Interviewer: We start from a 112-residue nanobody: EVQLVESGGGLVQAGGSLRLSCVASGISVATNVLAWYRQPPGNERDWVATIWYDLKVEADSVKGRFTVSRDNAKNTLYLQMNSLEPEDTATYYCWDRDNKIWGQGTLVTVSS

Its target is a RelE/ParE family toxin from a Duganella type II toxin-antitoxin system: MTLPITFDPAATADVVDAVHWYEGQRKGLGARFYAEMTRVVKLAAAHPLRYPLTQSDIRRISLHRFPYSIYFRVEPKRLVVLAVFHARRNPSRLTP

The two are predicted to dock like this:
Amino acid sequence: MTLPITFDPAATADVVDAVHWYEGQRKGLGARFYAEMTRVVKLAAAHPLRYPLTQSDIRRISLHRFPYSIYFRVEPKRLVVLAVFHARRNPSRLTP
Amino acid sequence: EVQLVESGGGLVQAGGSLRLSCVASGISVATNVLAWYRQPPGNERDWVATIWYDLKVEADSVKGRFTVSRDNAKNTLYLQMNSLEPEDTATYYCWDRDNKIWGQGTLVTVSS
Repeated sequence: MTLPITFDPAATADVVDAVHWYEGQRKGLGARFYAEMTRVVKLAAAHPLRYPLTQSDIRRISLHRFPYSIYFRVEPKRLVVLAVFHARRNPSRLTP
Repeated sequence: EVQLVESGGGLVQAGGSLRLSCVASGISVATNVLAWYRQPPGNERDWVATIWYDLKVEADSVKGRFTVSRDNAKNTLYLQMNSLEPEDTATYYCWDRDNKIWGQGTLVTVSS
């Protein structure tokens, strides 16, 4: 069973920034980033407890073809995407 | 059978607005990754906008002027196009990424 997915507004902004950045690098690359990101989030929603915790109740899954990680929380009735960060970035927004 | 049917295209003067619709059957606009593309005369299809759940992204070339949206109850994808320019003249297609299915297209012509 696949959980319904919600994007926190900050995570939406992360994706918008990444898509625009990649599209600016090469036509079509932003669309490829978006597609890979959606595939990875779908995997997390289908297997929400498979992925390791980073802190408290936050889990992480990495993209295959892009140096980004998706940070999410599993709630009883949904998966919430909290951030979509470049792999080298410190996830300070997720720290208390 | 998956079908996507675009409508709402037409002739409009520069500065005007149009709303395109894409009625889906055989899939859910609520859960599928859906996009708008456009093909200017004599050119390749260019990405315009994508929507999935709460996540919307419009291409830089249309940002601030075009907005992608959906109505889950009507299983319909929309593209609101404001401040239209002659460079927006194209056939507009909706695309279901999950099934890799295109609609038939709807022509938008923007006159100066």

How does the nanobody sit?

Designer: Every structure and outcome here is computed, not measured. Numbering runs sequentially along each chain, without an antibody scheme.

CDR2 dominates. The binder's W52 and L55 lie between the target's strand, around F7, and its helices, and both form backbone hydrogen bonds with target Y34. Framework W47 rests on target V19, while binder D46 and D98 form salt bridges with target K27 and K42 respectively. This design is our reference until something beats it.

Interviewer: Does the first step, Y53G/L55F, make the association less stable?

Designer: Yes, it is predicted to be far less stable. In the reference, Y53 touches target I5, and L55 nestles among target F7, T12, V15, Y34 and M37. Glycine removes a side chain and phenylalanine may crowd that pocket, but the variant has no reliable pose to confirm either.

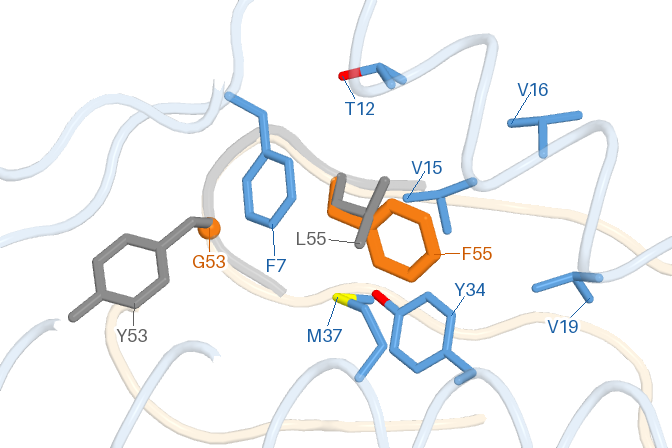
Y53G/L55F overlaid on the reference pose, with old side chains gray, new ones orange, and target residues including F7 and Y34 blue. Here and below, any dashes link polar atoms that lie close in one sampled model; the text counts only contacts that most of the models share.

Interviewer: Does D54R/V57T tend to improve or spoil binding?

Designer: It spoils predicted binding badly, leaving no dependable placement. D54 only grazes target T6, F7 and T12, where arginine adds bulk and reverses the charge. V57 lies against target V19 and Y34, a greasy surface that may suit polar threonine less.

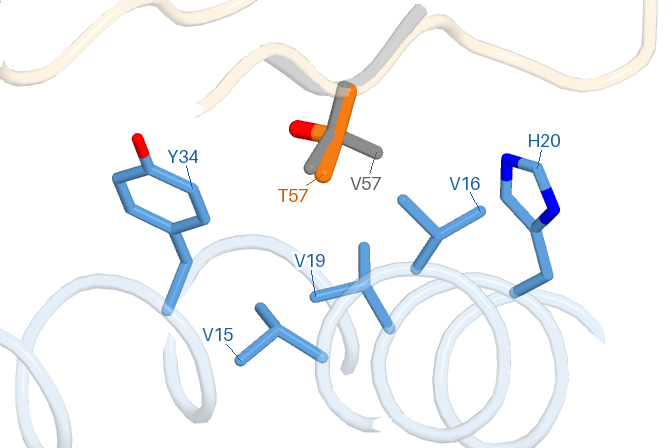
V57T overlaid on the reference pose near target V19 and Y34.

Interviewer: Should T50K/R97K go into affinity maturation?

Designer: No; it severely undermines modelled binding. T50 contacts target Y34, and R97 target A35. The new pose is uncertain, though burying a charge at position 50 could be costly.

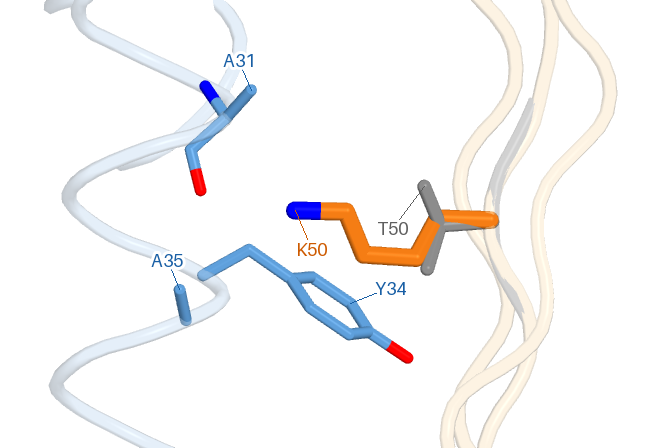
T50K overlaid on the reference pose near target A31 and Y34.

Interviewer: Choose a label for Y53V/V57F/D98W: beneficial, detrimental or neutral.

Designer: Strongly detrimental in the prediction, with no convincing pose. Tryptophan cannot keep D98's salt bridge to target K42, while the other replacements reshape side chains resting on target I5, V19 and Y34. Any could be responsible.

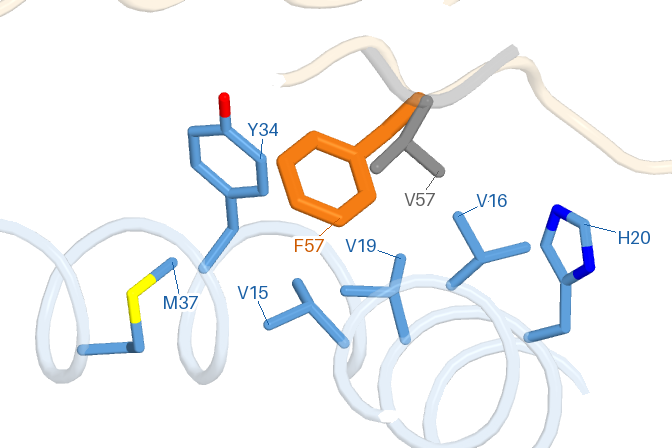
V57F overlaid on the reference pose near target V19 and Y34.

Interviewer: Would swapping the reference for Y53R/D98Y improve our hit?

Designer: No, a large predicted setback. It puts a charge where Y53 meets the target's hydrophobic I5 and removes the charge paired with target K42. Without a trustworthy pose, both remain suspects.

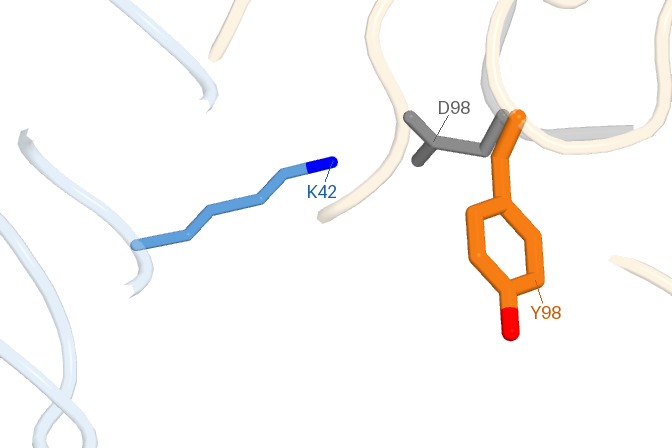
D98Y overlaid on the reference pose near target K42.

Interviewer: Does I51L/L55D/R97I help or hurt?

Designer: It hurts predicted binding greatly, and the placement is unresolved. I51 skims target Y34 and R97 meets target A35, whereas L55 occupies a largely hydrophobic pocket. Aspartate seems ill suited there, though this step doesn't isolate it.

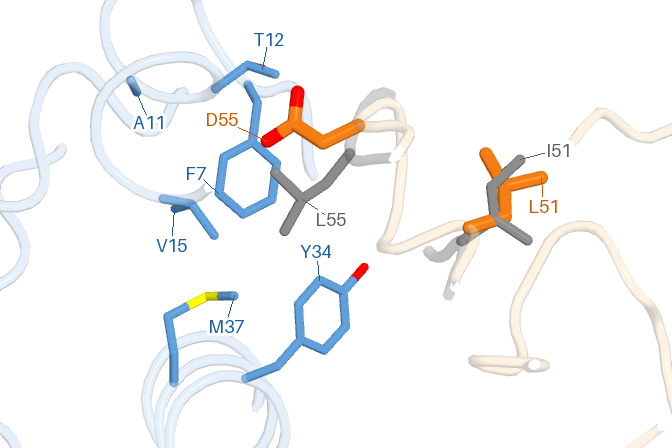
I51L/L55D overlaid on the reference pose near target F7, V15 and Y34.

Interviewer: Does V33S/T50Y make the association less stable?

Designer: No, the modelled association becomes far more stable, and this becomes the reference. Y50 reaches target A31 as well as Y34, while serine eases away from target Y34 and T38. Binder Y53 gains target P4, and D54 settles against target T6 and F7. W52 and L55 lose their backbone hydrogen bonds to target Y34, and W52 its packing there. Broader coverage of helix and strand may outweigh those losses.

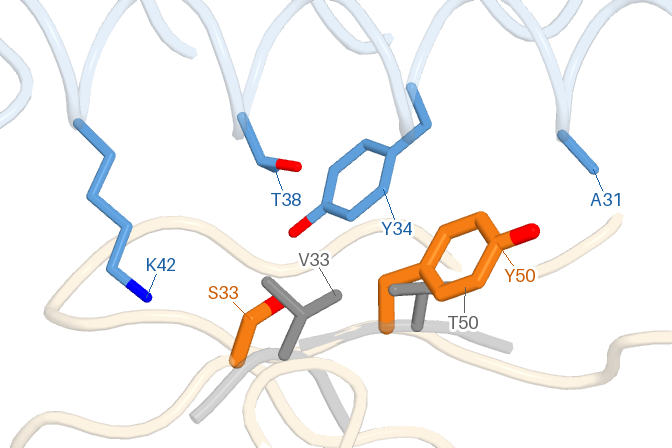
V33S/T50Y beside target A31, Y34 and T38.

Interviewer: Does Y53F/L55A tend to improve or spoil binding?

Designer: It spoils computed binding badly. Position 53 loses its hold on target P4 and I5, and D54 leaves target T6. Alanine touches target E23 instead of leucine's pocket, suggesting that the binder has shifted.

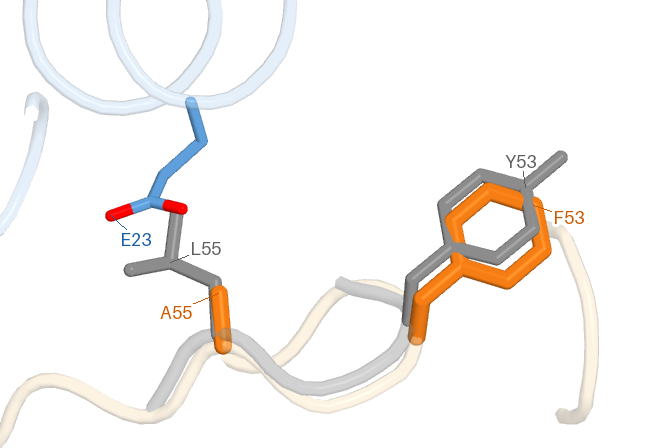
Y53F/L55A near target E23, with the old binder overlaid on the new pose.

Interviewer: Should Y50M/L55Q/R97Y go into affinity maturation?

Designer: No; predicted binding falls sharply, with no credible pose. The ring against target A31 and Y34 disappears, a polar amide replaces the pocket leucine, and tyrosine replaces the arginine beside target Y34 and A35. Their effects cannot be separated.

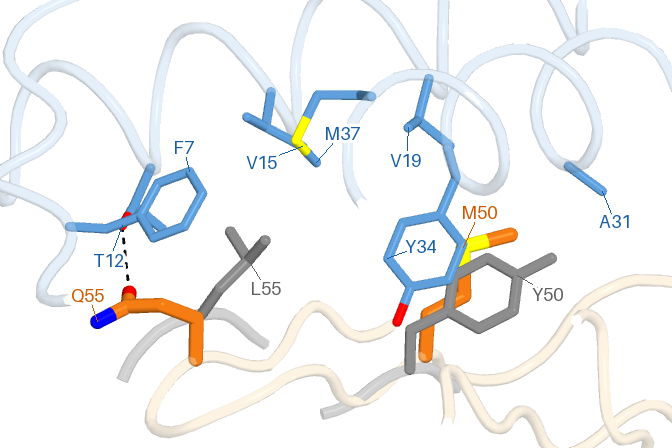
Y50M/L55Q with target F7, A31 and Y34.

Interviewer: Is S33Y/R97K beneficial, detrimental or neutral?

Designer: Detrimental, by prediction. Y33 presses on target Y34, A35 and T38, where serine makes little contact. The backbone hydrogen bonds to target Y34 return, and L55 regains target M37. However, K97 only brushes target A35, and Y53 loses target P4. These mixed changes don't clearly explain the decline.

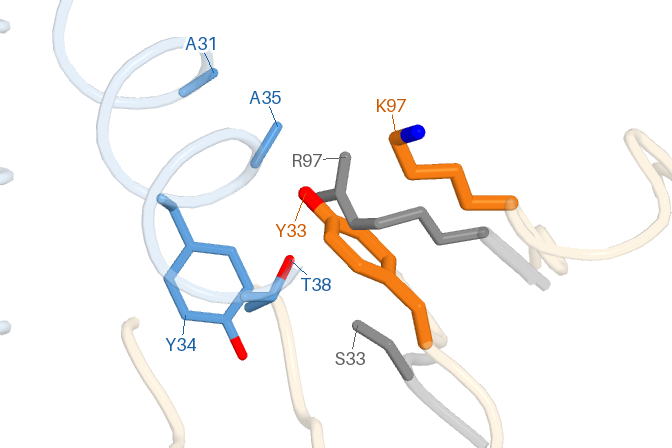
S33Y/R97K beside target Y34, A35 and T38.

Interviewer: Would swapping the reference for Y50I/Y53G/D54E improve our hit?

Designer: No, a major computed setback. Isoleucine keeps target A31 and Y34, but glycine gives up target P4 and I5. E54 retains target T6 while losing D54's packing on target F7 and hydrogen bond to its backbone. New framework contacts with target E23 and K27 apparently cannot offset a looser grip on the strand.

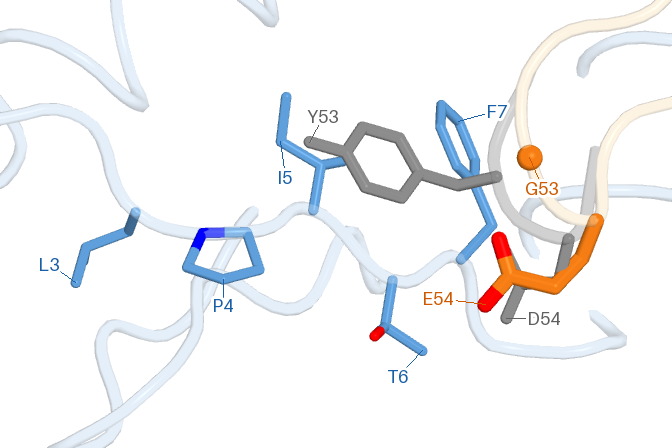
Y53G/D54E along target P4, I5, T6 and F7.

Interviewer: Does Y50W/Y53R help or hurt?

Designer: It hurts modelled binding severely. Tryptophan may be too bulky against target A31 and Y34, and arginine may cover target P4 and I5 poorly. No reliable pose settles the question.

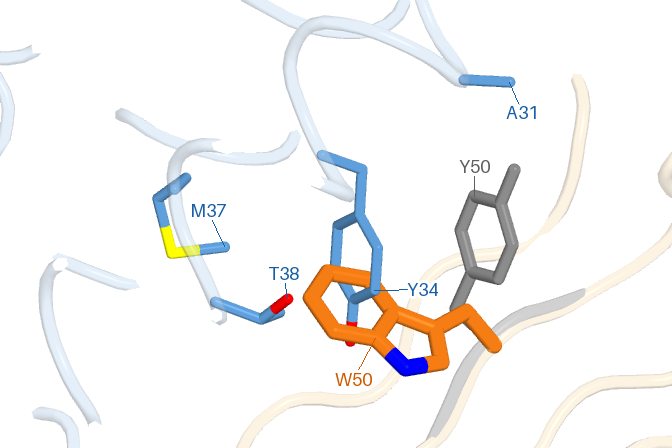
Y50W overlaid on the reference pose near target A31 and Y34.

Interviewer: Does W52F/D54N/K56T make the association less stable?

Designer: No, it is predicted to be more stable, and we carry these replacements forward. F52 keeps tryptophan's contacts with target I5, F7, T38, V41 and K42. N54 preserves the hydrogen bond to target F7's backbone, and position 56 still just grazes target V16. Binder T31 gains a backbone hydrogen bond with target K42, and S33 packs against and hydrogen-bonds to target T38, although V57 loses target Y34. Perhaps the smaller ring lets CDR1 approach, but no replacement is isolated.

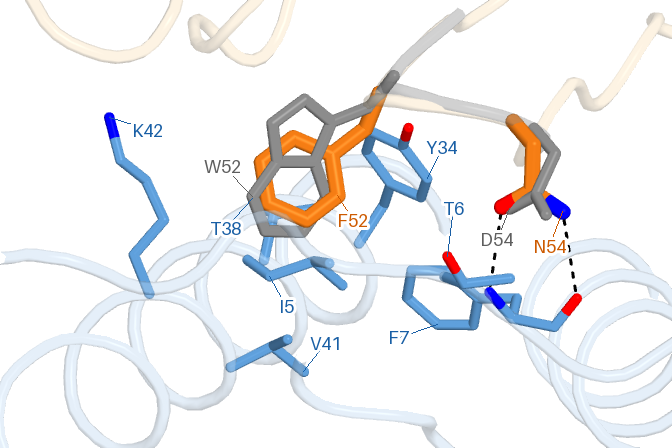
W52F/D54N beside target I5, F7, T38 and K42.

Interviewer: Does F52V/D98G tend to improve or spoil binding?

Designer: It spoils predicted binding heavily, and the pose becomes uncertain. Valine probably cannot span strand and helix as F52 does, and glycine cannot form the salt bridge to target K42.

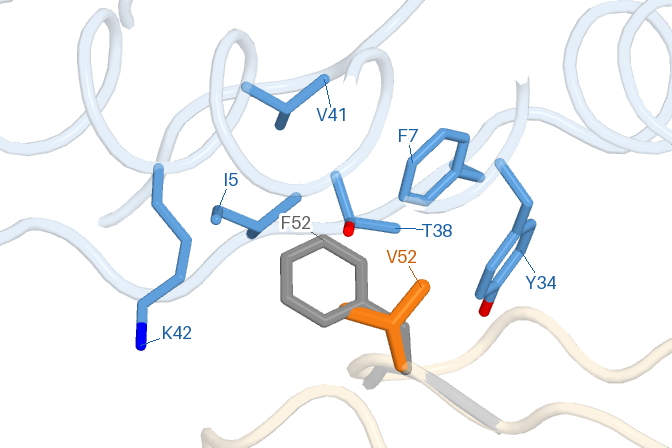
F52V overlaid on the reference pose near target I5, F7 and V41.

Interviewer: Should Y50F/L55E go into affinity maturation?

Designer: No; expected binding is far weaker, without a dependable pose. The ring beside target A31 and Y34 loses only its hydroxyl, while glutamate brings charge to the position facing target F7 and V15. I suspect the charge, but cannot clear Y50F.

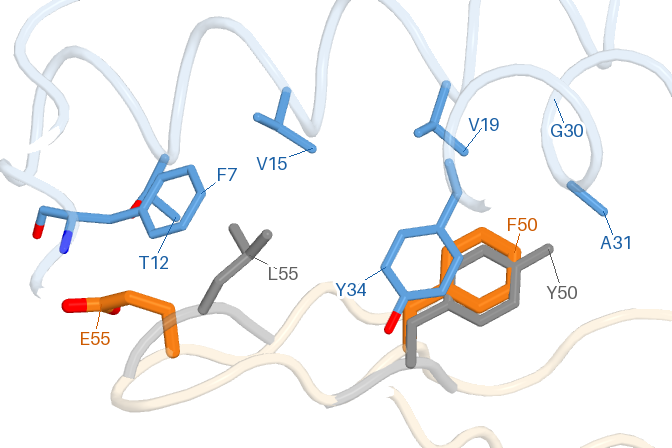
Y50F/L55E with target F7, V15, A31 and Y34.

Interviewer: Which label fits E58Y/R97D: beneficial, detrimental or neutral?

Designer: Beneficial in the prediction, so it becomes the reference. Y58 keeps the backbone hydrogen bond with target H20, D97 still touches target A35, and binder D60 loses its hydrogen bond to target H20. The contacts don't explain the gain. Aspartate might suit nearby target R39 better than arginine does, though no salt bridge appears.

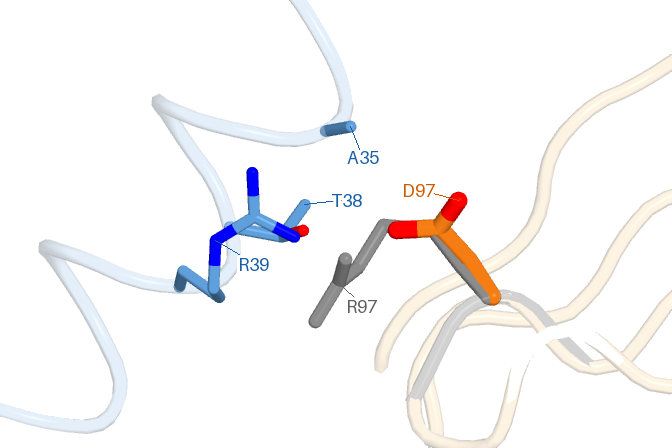
R97D near target A35, T38 and R39.

Interviewer: Would swapping the reference for T31Q/L55M improve our hit?

Designer: No, it's predicted to be a lateral change, so the reference stays. Q31 retains the backbone hydrogen bond with target K42. Methionine keeps leucine's pocket contacts and adds target M37, suggesting that a flexible hydrophobic side chain of similar size fits.

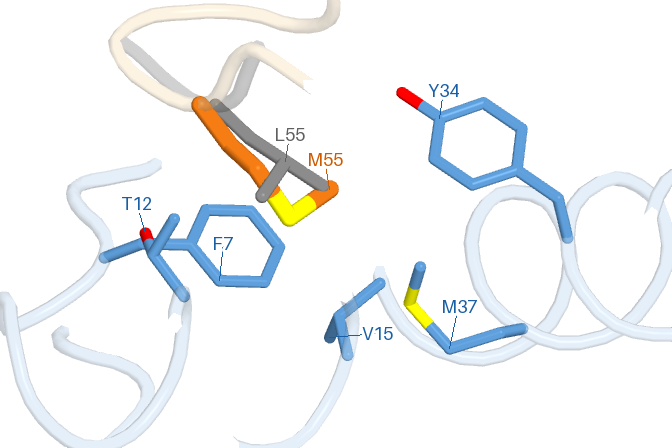
L55M among target F7, T12, V15, Y34 and M37.

Interviewer: Which design is best overall?

Designer: The one carrying V33S/T50Y/W52F/D54N/K56T/E58Y/R97D, with a confidently modelled interface and far better predicted binding than the start: EVQLVESGGGLVQAGGSLRLSCVASGISVATNSLAWYRQPPGNERDWVAYIFYNLTVYADSVKGRFTVSRDNAKNTLYLQMNSLEPEDTATYYCWDDDNKIWGQGTLVTVSS

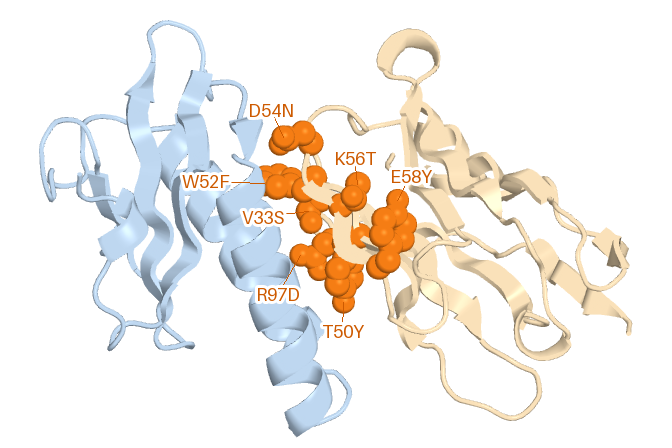
The final complex, with the target pale blue, the binder pale orange, and side chains differing from the start as orange spheres.

Interviewer: What does this target want from a binder?

Designer: The predictions favor a CDR2 that covers both strand and helices. That means tyrosine at 50 against target A31 and Y34, phenylalanine at 52 between target F7 and V41, and leucine or methionine in the pocket at 55. Along the strand, they favor tyrosine at 53 over target P4 and I5, and asparagine or aspartate at 54 bonding to target F7's backbone.

Around that core, they favor a small serine at 33, valine at 57 on target V19, aspartate at 98 facing target K42, and binder Y58 together with D97. They disfavor designs with polar, tiny or aromatic side chains at 55, a lost ring at 50 or 52, or a replaced Y53 or D98. Every step combines replacements, so these preferences for single positions remain inferences.